# Editing a helical minibinder against a DUF2190 family protein

The binder covered a patch of strands and loops on its target, a DUF2190 family protein, where nonpolar side chains lay among charged ones. All structures and effects on binding described here were computed, and none was measured.

Target sequence: MAKNQVFAPSKTRSLPVPDGTVSGDPVIVGTIVGVALTDKGDGGNDAANATVAIDGAWDLAIGTATALAVGDKVFIVTSTRALTTTDNTGANPVFGKILEAKGTTAGEVHPVEIVQV

Starting binder, 63 residues: LTVQEKLEQVNQQIRDAVRQLDEVRKTTGGKKGGKKNNAPTKEDAIQTTIQQLLARYRQIRAE

Computed backbone of the complex, before any changes:
């Protein structure tokens, strides 16, 4: 059976995710933001779950044509999980902070540091 | 193991730099209109640090 195996602080969680979640997707589960490391169903013994990274820096597409400076907030649209540049009057939770300046082309891929609020 | 430790170390340094940038932005008077006082120089230095850490992160990750 299980032993008191070395338990290092994990930066990942097995979390229930929406249908269609695949490895690499940004996700939000309640107030927890992250990046799926597995497809839905591959994140442990629960078919609803994916393994989700809840920290780190990840290359992610930001779908708006708005420029960002290093250290600016990146938000997530909860219904689509698209990353965006505006909090939309509080409707879009903070996902992280961009580590590289973004230009004005929609869909630019940039490293984003995950920040939990 | 060693790669994971290096990535965690760089990640912590990036988090610290992002926090410092956030603090500099807040302590410049809380107003928009950034002054020549000291904010652009401090902000530039921190942003440069973040870019250097990002390059190191990418290098370690490509291992």
């Amino acid at each position: 059976m299980a032993k008191n195996q070395v338990f290092a602080p994990s930066k990942t969680r097995s979390l229930p995710v929406p249908d269609g979640t695949v490895s690499g997707d940004p996700v939000i589960v309640g107030t927890i933001v992250g990046v799926a490391l597995t497809d839905k169903g591959d994140g442990g013994n629960d078919a609803a779950n994916a393994t989700v990274a809840i920290d780190g820096a990840w290359d992610l597409a930001i779908g708006t044509a708005t420029a960002l400076a290093v250290g600016d907030k990146v938000f997530i649209v909860t219904s689509t999980r698209a990353l965006t540049t505006t909090d939309n009057t509080g409707a879009n939770p903070v996902f992280g902070k961009i580590l590289e300046a973004k230009g004005t082309t929609a869909g630019e891929v940039h490293p984003v540091e995950i920040v939990q609020v | 193991l060693t790669v994971q430790e290096k990535l965690e170390q760089v990640n912590q340094q990036i988090r610290d730099a992002v926090r410092q940038l956030d603090e500099v932005r807040k302590t410049t008077g809380g107003k928009k209109g950034g002054k020549k006082n000291n904010a652009p120089t401090k902000e530039d230095a921190i942003q440069t640090t973040i870019q250097q850490l990002l390059a190191r992160y990418r290098q370690i990750r490509a291992e």

Two binder helices lay across the patch. From helix 1, N11 rested against target G56, I14 against L99 and E113, R15 against E113 and V18 against K97. Binder D22 and R25 formed salt bridges with target K97 and D72, respectively. From helix 2, Q47, I50, L54 and Y57 together covered target V70, L99, E100, P111 and A57, while binder R58 paired with target E100.

## The helices around target K97 and L99

Trial 1 changed D to Q at position 22, I to Y at 50, L to V at 54 and R to M at 61. The variant was predicted to bind worse than the starting design, which remained the current lead. It could not be placed reliably on the target. Binder D22 lost the charge that paired with target K97, and tyrosine may have been too bulky where I50 had fitted against target V70 and L99, but neither effect was isolated.

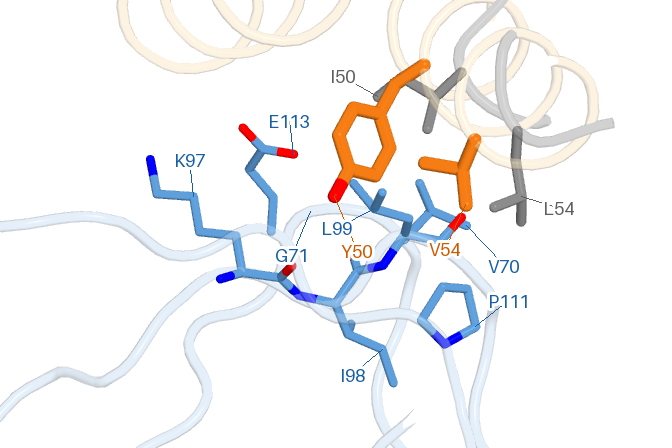
Binder I to Y at 50 and L to V at 54, overlaid on the earlier pose near target V70, L99 and P111, with old side chains gray, new ones orange and target residues blue. Dashes in these pictures mark polar contacts in a single prediction; only those that persist from model to model count as bonds in the text.

Trial 2 changed I to L at position 14, V to Y at 18, R to M at 58 and R to W at 61. Predicted affinity fell, and no dependable binding position emerged. Binder I14 and V18 had lain against target L99, E113 and K97, so reshaping them may have spoiled the fit. Methionine also could not replace the salt bridge from binder R58 to target E100.

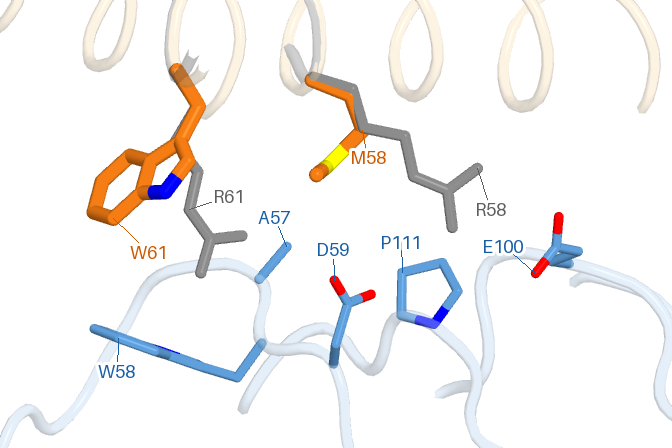
Binder R to M at 58 and R to W at 61, overlaid on the earlier pose near target W58, D59 and E100.

Trial 3 changed V to L at position 18, in helix 1. The modelled interaction got stronger, and this became the current lead. Valine had touched only target K97, whereas leucine also reached L99 and E113. Its extra carbon probably filled space between the target's leucine and the nonpolar stems of the charged residues.

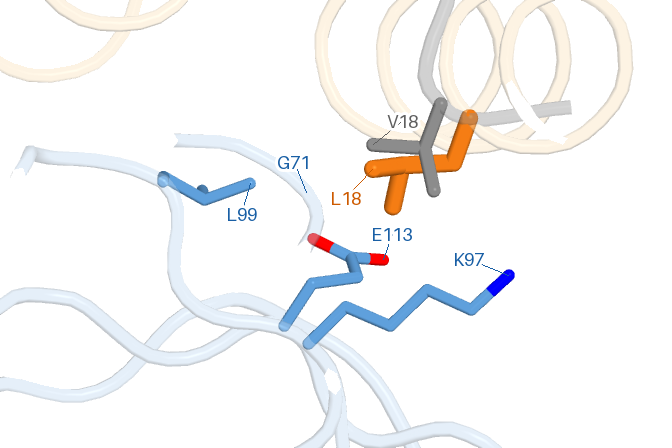
Binder V to L at 18 beside target K97, L99 and E113.

## The region around target A57 and D59

Trial 4 changed R to A at position 58, in helix 2. The design scored far below the current lead. In that lead, binder R58 formed salt bridges with target D59 and E100; with alanine, the binder's placement became uncertain. Alanine has neither the charge nor the reach to meet those carboxylates, which likely explains the large loss.

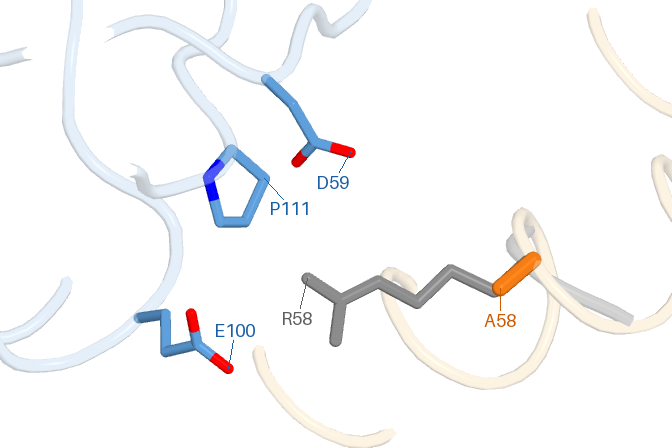
Binder R to A at 58, overlaid on the earlier pose near target D59, E100 and P111.

Trial 5 changed Y to R at position 57, in helix 2. It was predicted to bind far worse. The tyrosine had rested on target A57, and the arginine variant had no trustworthy bound arrangement. A charged group was probably a poor partner for alanine's small nonpolar side chain, even though arginine suited the adjacent binder position.

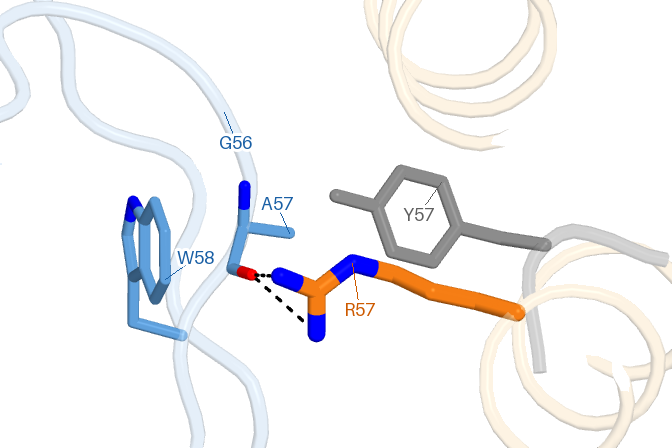
Binder Y to R at 57 beside target G56, A57 and W58.

Trial 6 changed L to I at position 21, R to I at 25, Q to N at 47 and Y to K at 57. The modelled interaction got weaker, and the binder sat differently on the target. Binder position 25 lost its salt bridge to target D72 and its hydrogen bonds to the V70 and G71 backbone. Binder N47 left target V70 and only grazed A8 and P9, while binder K57 found target S23 and D39. These new partners apparently did not make up for the old ones.

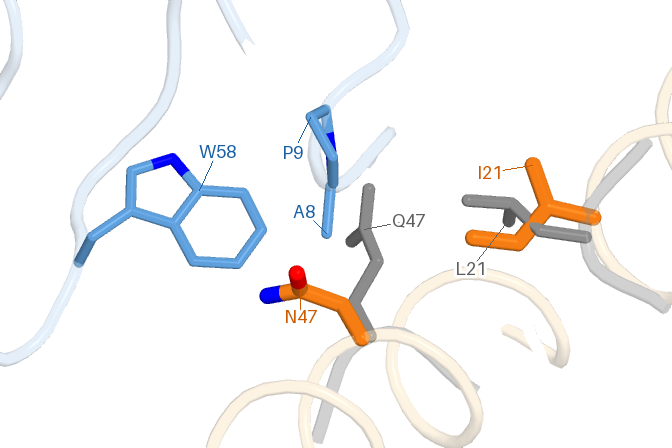
Binder Q to N at 47 and L to I at 21 near target A8, P9 and W58, with the old binder overlaid on the new pose.

Trial 7 changed Y to M at position 57. Predicted affinity rose, and the edit was carried forward. Methionine lay against target A57, as tyrosine had. Elsewhere, binder N11 gained a hydrogen bond to target E113 and binder L21 settled against target V70. The salt bridge from binder D22 to target K97 disappeared, as did hydrogen bonds from binder R25 and Q47 to the backbone of target G71 and V70, respectively. A flexible nonpolar chain may have let the helices seat better, though this mixed exchange does not clearly explain the gain.

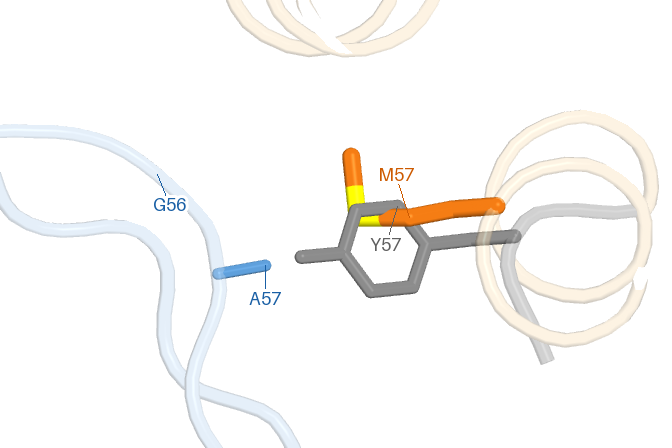
Binder Y to M at 57 beside target G56 and A57.

Trial 8 changed E to L at position 8, N to W at 11, Q to Y at 51 and M to E at 57. The combination was expected to hurt greatly, and its bound position was unresolved. Binder N11 and Q51 had hydrogen-bonded to target E113 and the L99 backbone, respectively, and large rings may have disrupted those links. Glutamate also brought a charge to the position facing target A57.

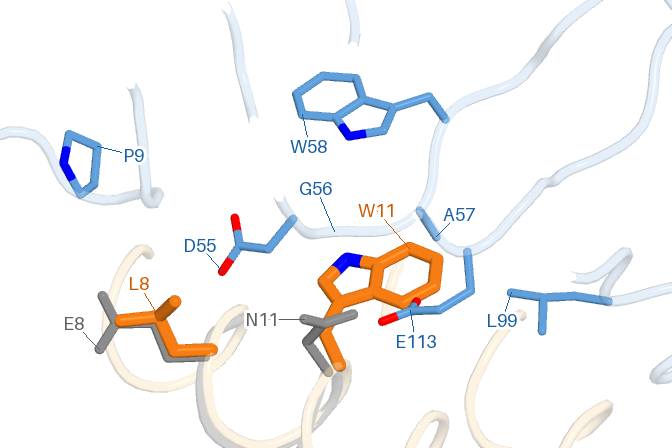
Binder N to W at 11 and E to L at 8, overlaid on the earlier pose near target P9, D55 and E113.

## Near the target's N-terminal loop

Trial 9 changed R to Q at position 61, near the end of helix 2. Predicted affinity stayed about level, and the current lead was kept. Arginine's hydrogen bond to the backbone of target A57 gave way to glutamine resting against target F7, apparently an even trade.

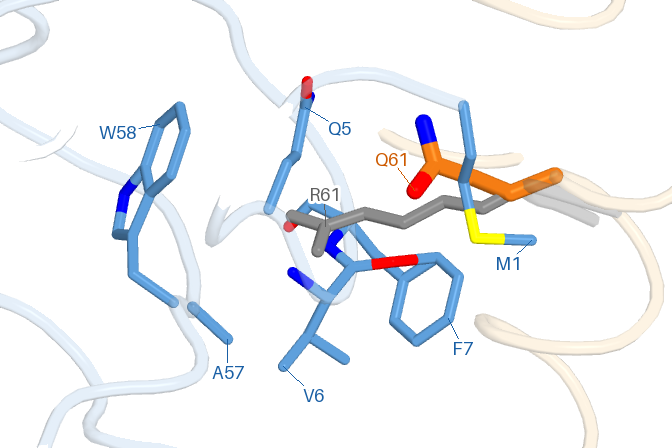
Binder R to Q at 61 near target V6, F7 and A57.

Trial 10 changed R to H at position 58. The variant scored below the current lead. The salt bridge to target D59 vanished, and histidine only brushed target V6. Binder M57 and R61 both lost hold of target A57, although binder L7 gained contact with target A8. Histidine is shorter than arginine and mostly neutral, so this result, like the alanine one, suggested a need for a long, positive side chain.

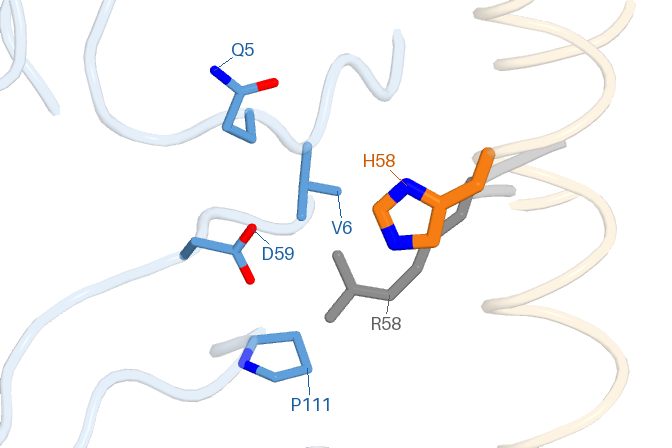
Binder R to H at 58 near target V6, D59 and P111.

Trial 11 changed E to L at position 8, N to D at 11, A to L at 39 and Q to V at 47. This design was predicted to bind better and became the current lead. Binder V47 kept the contact with target V70, now matching nonpolar with nonpolar. Binder L8 skimmed target P9, and L39, in the binder's loop, had no lasting contact. Binder M57 moved from target A57 to F7, which binder R58 also touched, and binder R61 switched its hydrogen bond to the backbone of target V6.

Binder D11, however, replaced a hydrogen bond to target E113 with a negative charge close to that acid. The other edits may have outweighed this repulsion, but none can be credited alone.

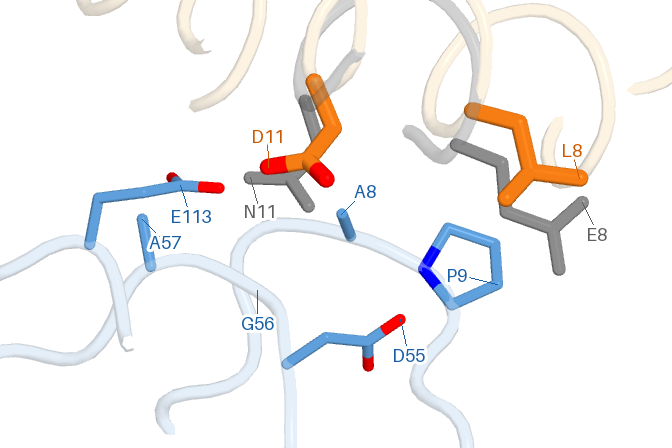
Binder N to D at 11 and E to L at 8 near target P9, D55 and E113.

Trial 12 changed L to F at position 7, D to L at 22, K to E at 32 and R to D at 58. Predicted affinity fell sharply, leaving no credible placement. Binder L7, D22 and K32 had made only glancing contacts, whereas R58 had leaned on target F7 and paired with D59. Reversing the charge beside that aspartate is the likeliest cause, in keeping with the single edits at binder position 58.

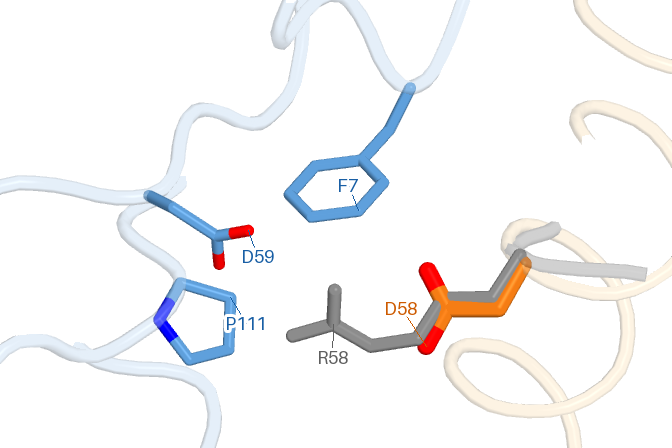
Binder R to D at 58, overlaid on the earlier pose near target F7, D59 and P111.

Trial 13 changed L to S at position 1, K to S at 32, R to Q at 61 and E to Q at 63. Together they were expected to help, and all entered the current lead. Binder positions 1 and 63 had no stable contact before or after, and position 32 lost a faint one with target A69. Binder Q61 gave up arginine's hold on target V6 and only grazed F7, with which binder R58 also lost contact. These changes do not explain the improvement.

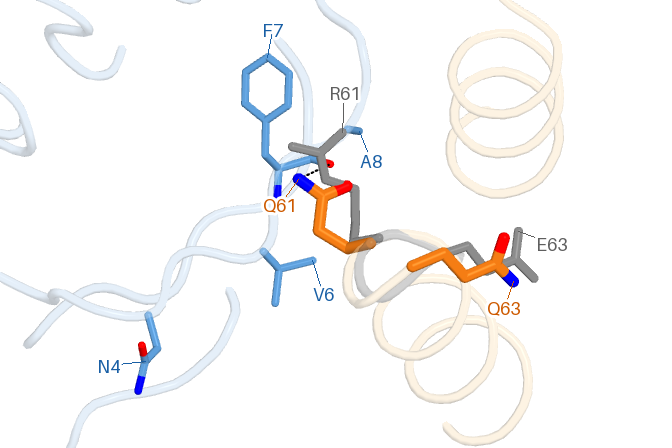
Binder R to Q at 61 and E to Q at 63 near target V6, F7 and A8.

## The binder's loop and the helices around target V70

Trial 14 changed N to D at position 37, in the loop between the binder's helices. The modelled interaction was essentially unchanged, and the edit was not kept. Neither residue engaged the target steadily, so the added charge probably had little to act on.

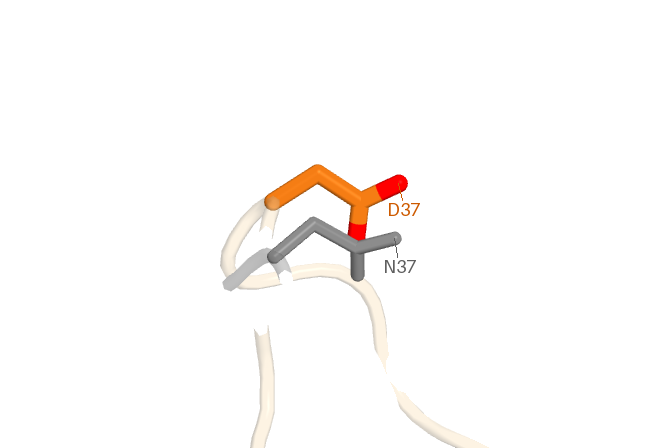
Binder N to D at 37, with no target residue close enough to draw.

Trial 15 changed P to E at position 40, in the same loop. It scored about even with the current lead, which stayed in place. Neither side chain held a target contact, and proline's backbone rigidity seemed to matter little here.

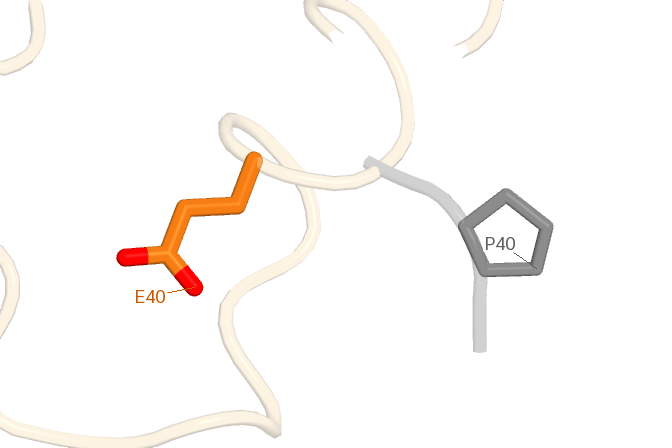
Binder P to E at 40, with the old binder overlaid on the new pose and no target residue near enough to draw.

Trial 16 changed L to I at position 8, I to L at 14, R to H at 25 and L to Q at 54. The modelled interaction got much weaker, and the binding geometry was uncertain. Histidine was unlikely to reproduce binder R25's links to target D72 and the V70 backbone. Glutamine put a polar group where binder L54 had covered target L99 and P111, and binder I14, another partner of L99, changed shape. Any of these could have contributed.

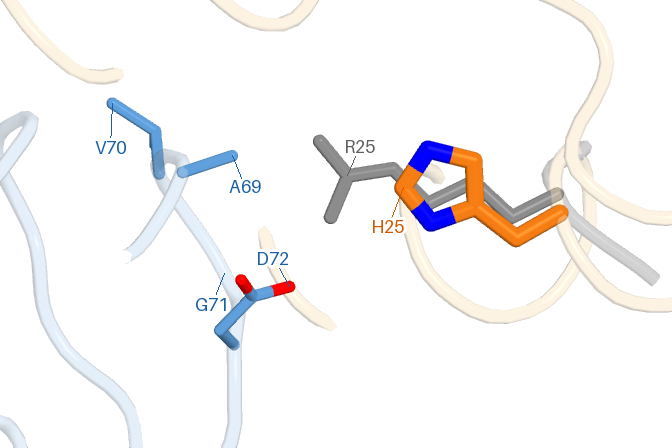
Binder R to H at 25, overlaid on the earlier pose near target V70, G71 and D72.

Trial 17 changed G to K at position 29, in the binder's loop. It was predicted to bind about as well as the current lead and was not carried forward. Like glycine, lysine found no consistent partner on the target, which probably made its length and charge unimportant.

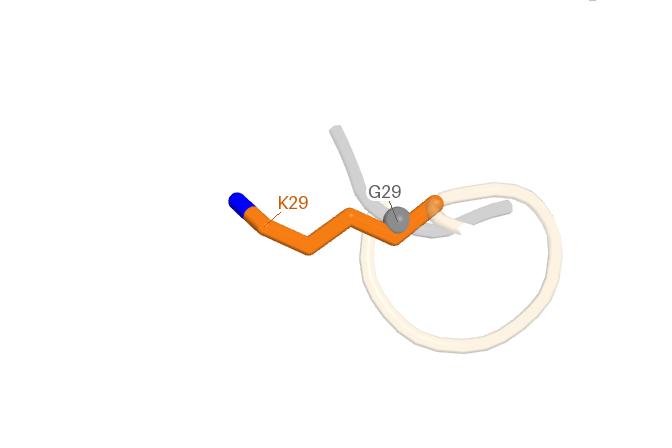
Binder G to K at 29, with no target residue within drawing range.

Trial 18 changed Q to R at position 4, R to Q at 25, R to L at 58 and Q to N at 61. The variant scored far below the current lead and could not be positioned with confidence. Binder Q4 and Q61 had been marginal to the interface, but R25 and R58 had paired with target D72 and D59. Neutralizing both arginines plausibly removed an anchor from each helix.

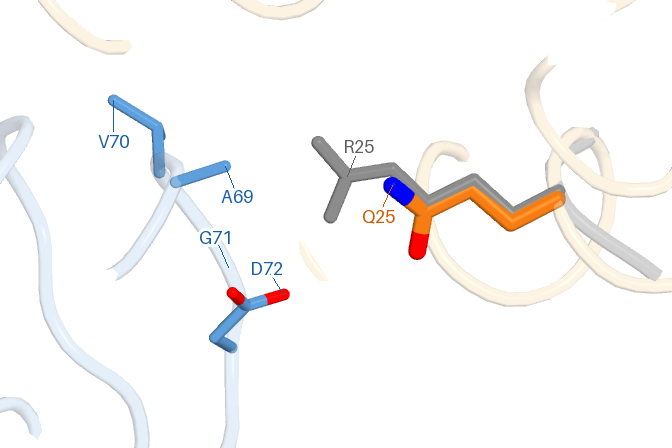
Binder R to Q at 25, overlaid on the earlier pose near target V70, G71 and D72.

Trial 19 changed L to F at position 7, R to T at 15, D to E at 22 and I to A at 50. Predicted affinity fell steeply, with no reliable complex to inspect. Threonine could not keep binder R15's salt bridge to target E113, and alanine removed most of the side chain that had covered target V70 and L99. These seem likelier causes than the edits at binder positions 7 and 22, where contacts had been faint.

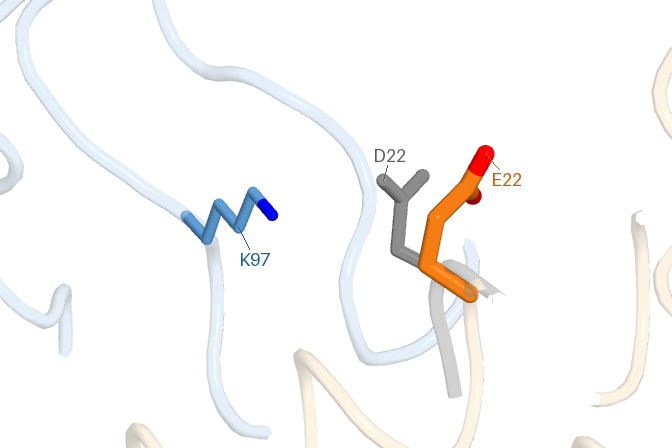
Binder D to E at 22, overlaid on the earlier pose near target K97.

## The whole interface

The best design came from trial 13 and was predicted to bind far better than the start. It carried the edits of trials 3, 7, 11 and 13.

Final binder: STVQEKLLQVDQQIRDALRQLDEVRKTTGGKSGGKKNNLPTKEDAIVTTIQQLLARMRQIQAQ

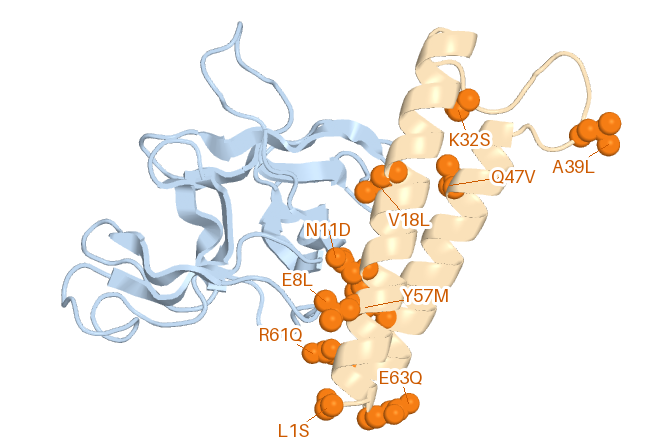
The final complex, with the target pale blue, the binder pale orange and side chains that differ from the start as orange spheres.

The predictions favor a nonpolar binder face over target V70, L99 and P111, supplied here by I14, L18, L21, V47, I50 and L54. Single edits support leucine over valine at binder position 18, and methionine over tyrosine or arginine at 57, which ended up against target V6. Support for the other nonpolar positions comes only from contacts and grouped edits.

Around that face, the predictions favor long, positive side chains meeting the target's acids: binder R58 with target D59, R25 with D72 and R15 with E113. The case is clearest for R58, the only one of them edited alone. Binder R25 and Q51 also hydrogen-bonded to the target backbone at V70 and L99. Binder positions 29, 37, 40 and 61 tolerated the single edits tried, and binder D11, close to target D55 and E113, should not be read as a preference for an acid there.

Against this target, the predictions favor keeping those arginines and the aliphatic face between them, while avoiding charge at binder position 57, a neutral or acidic residue at 58 and, less certainly, large changes in size or polarity at 50 and 54.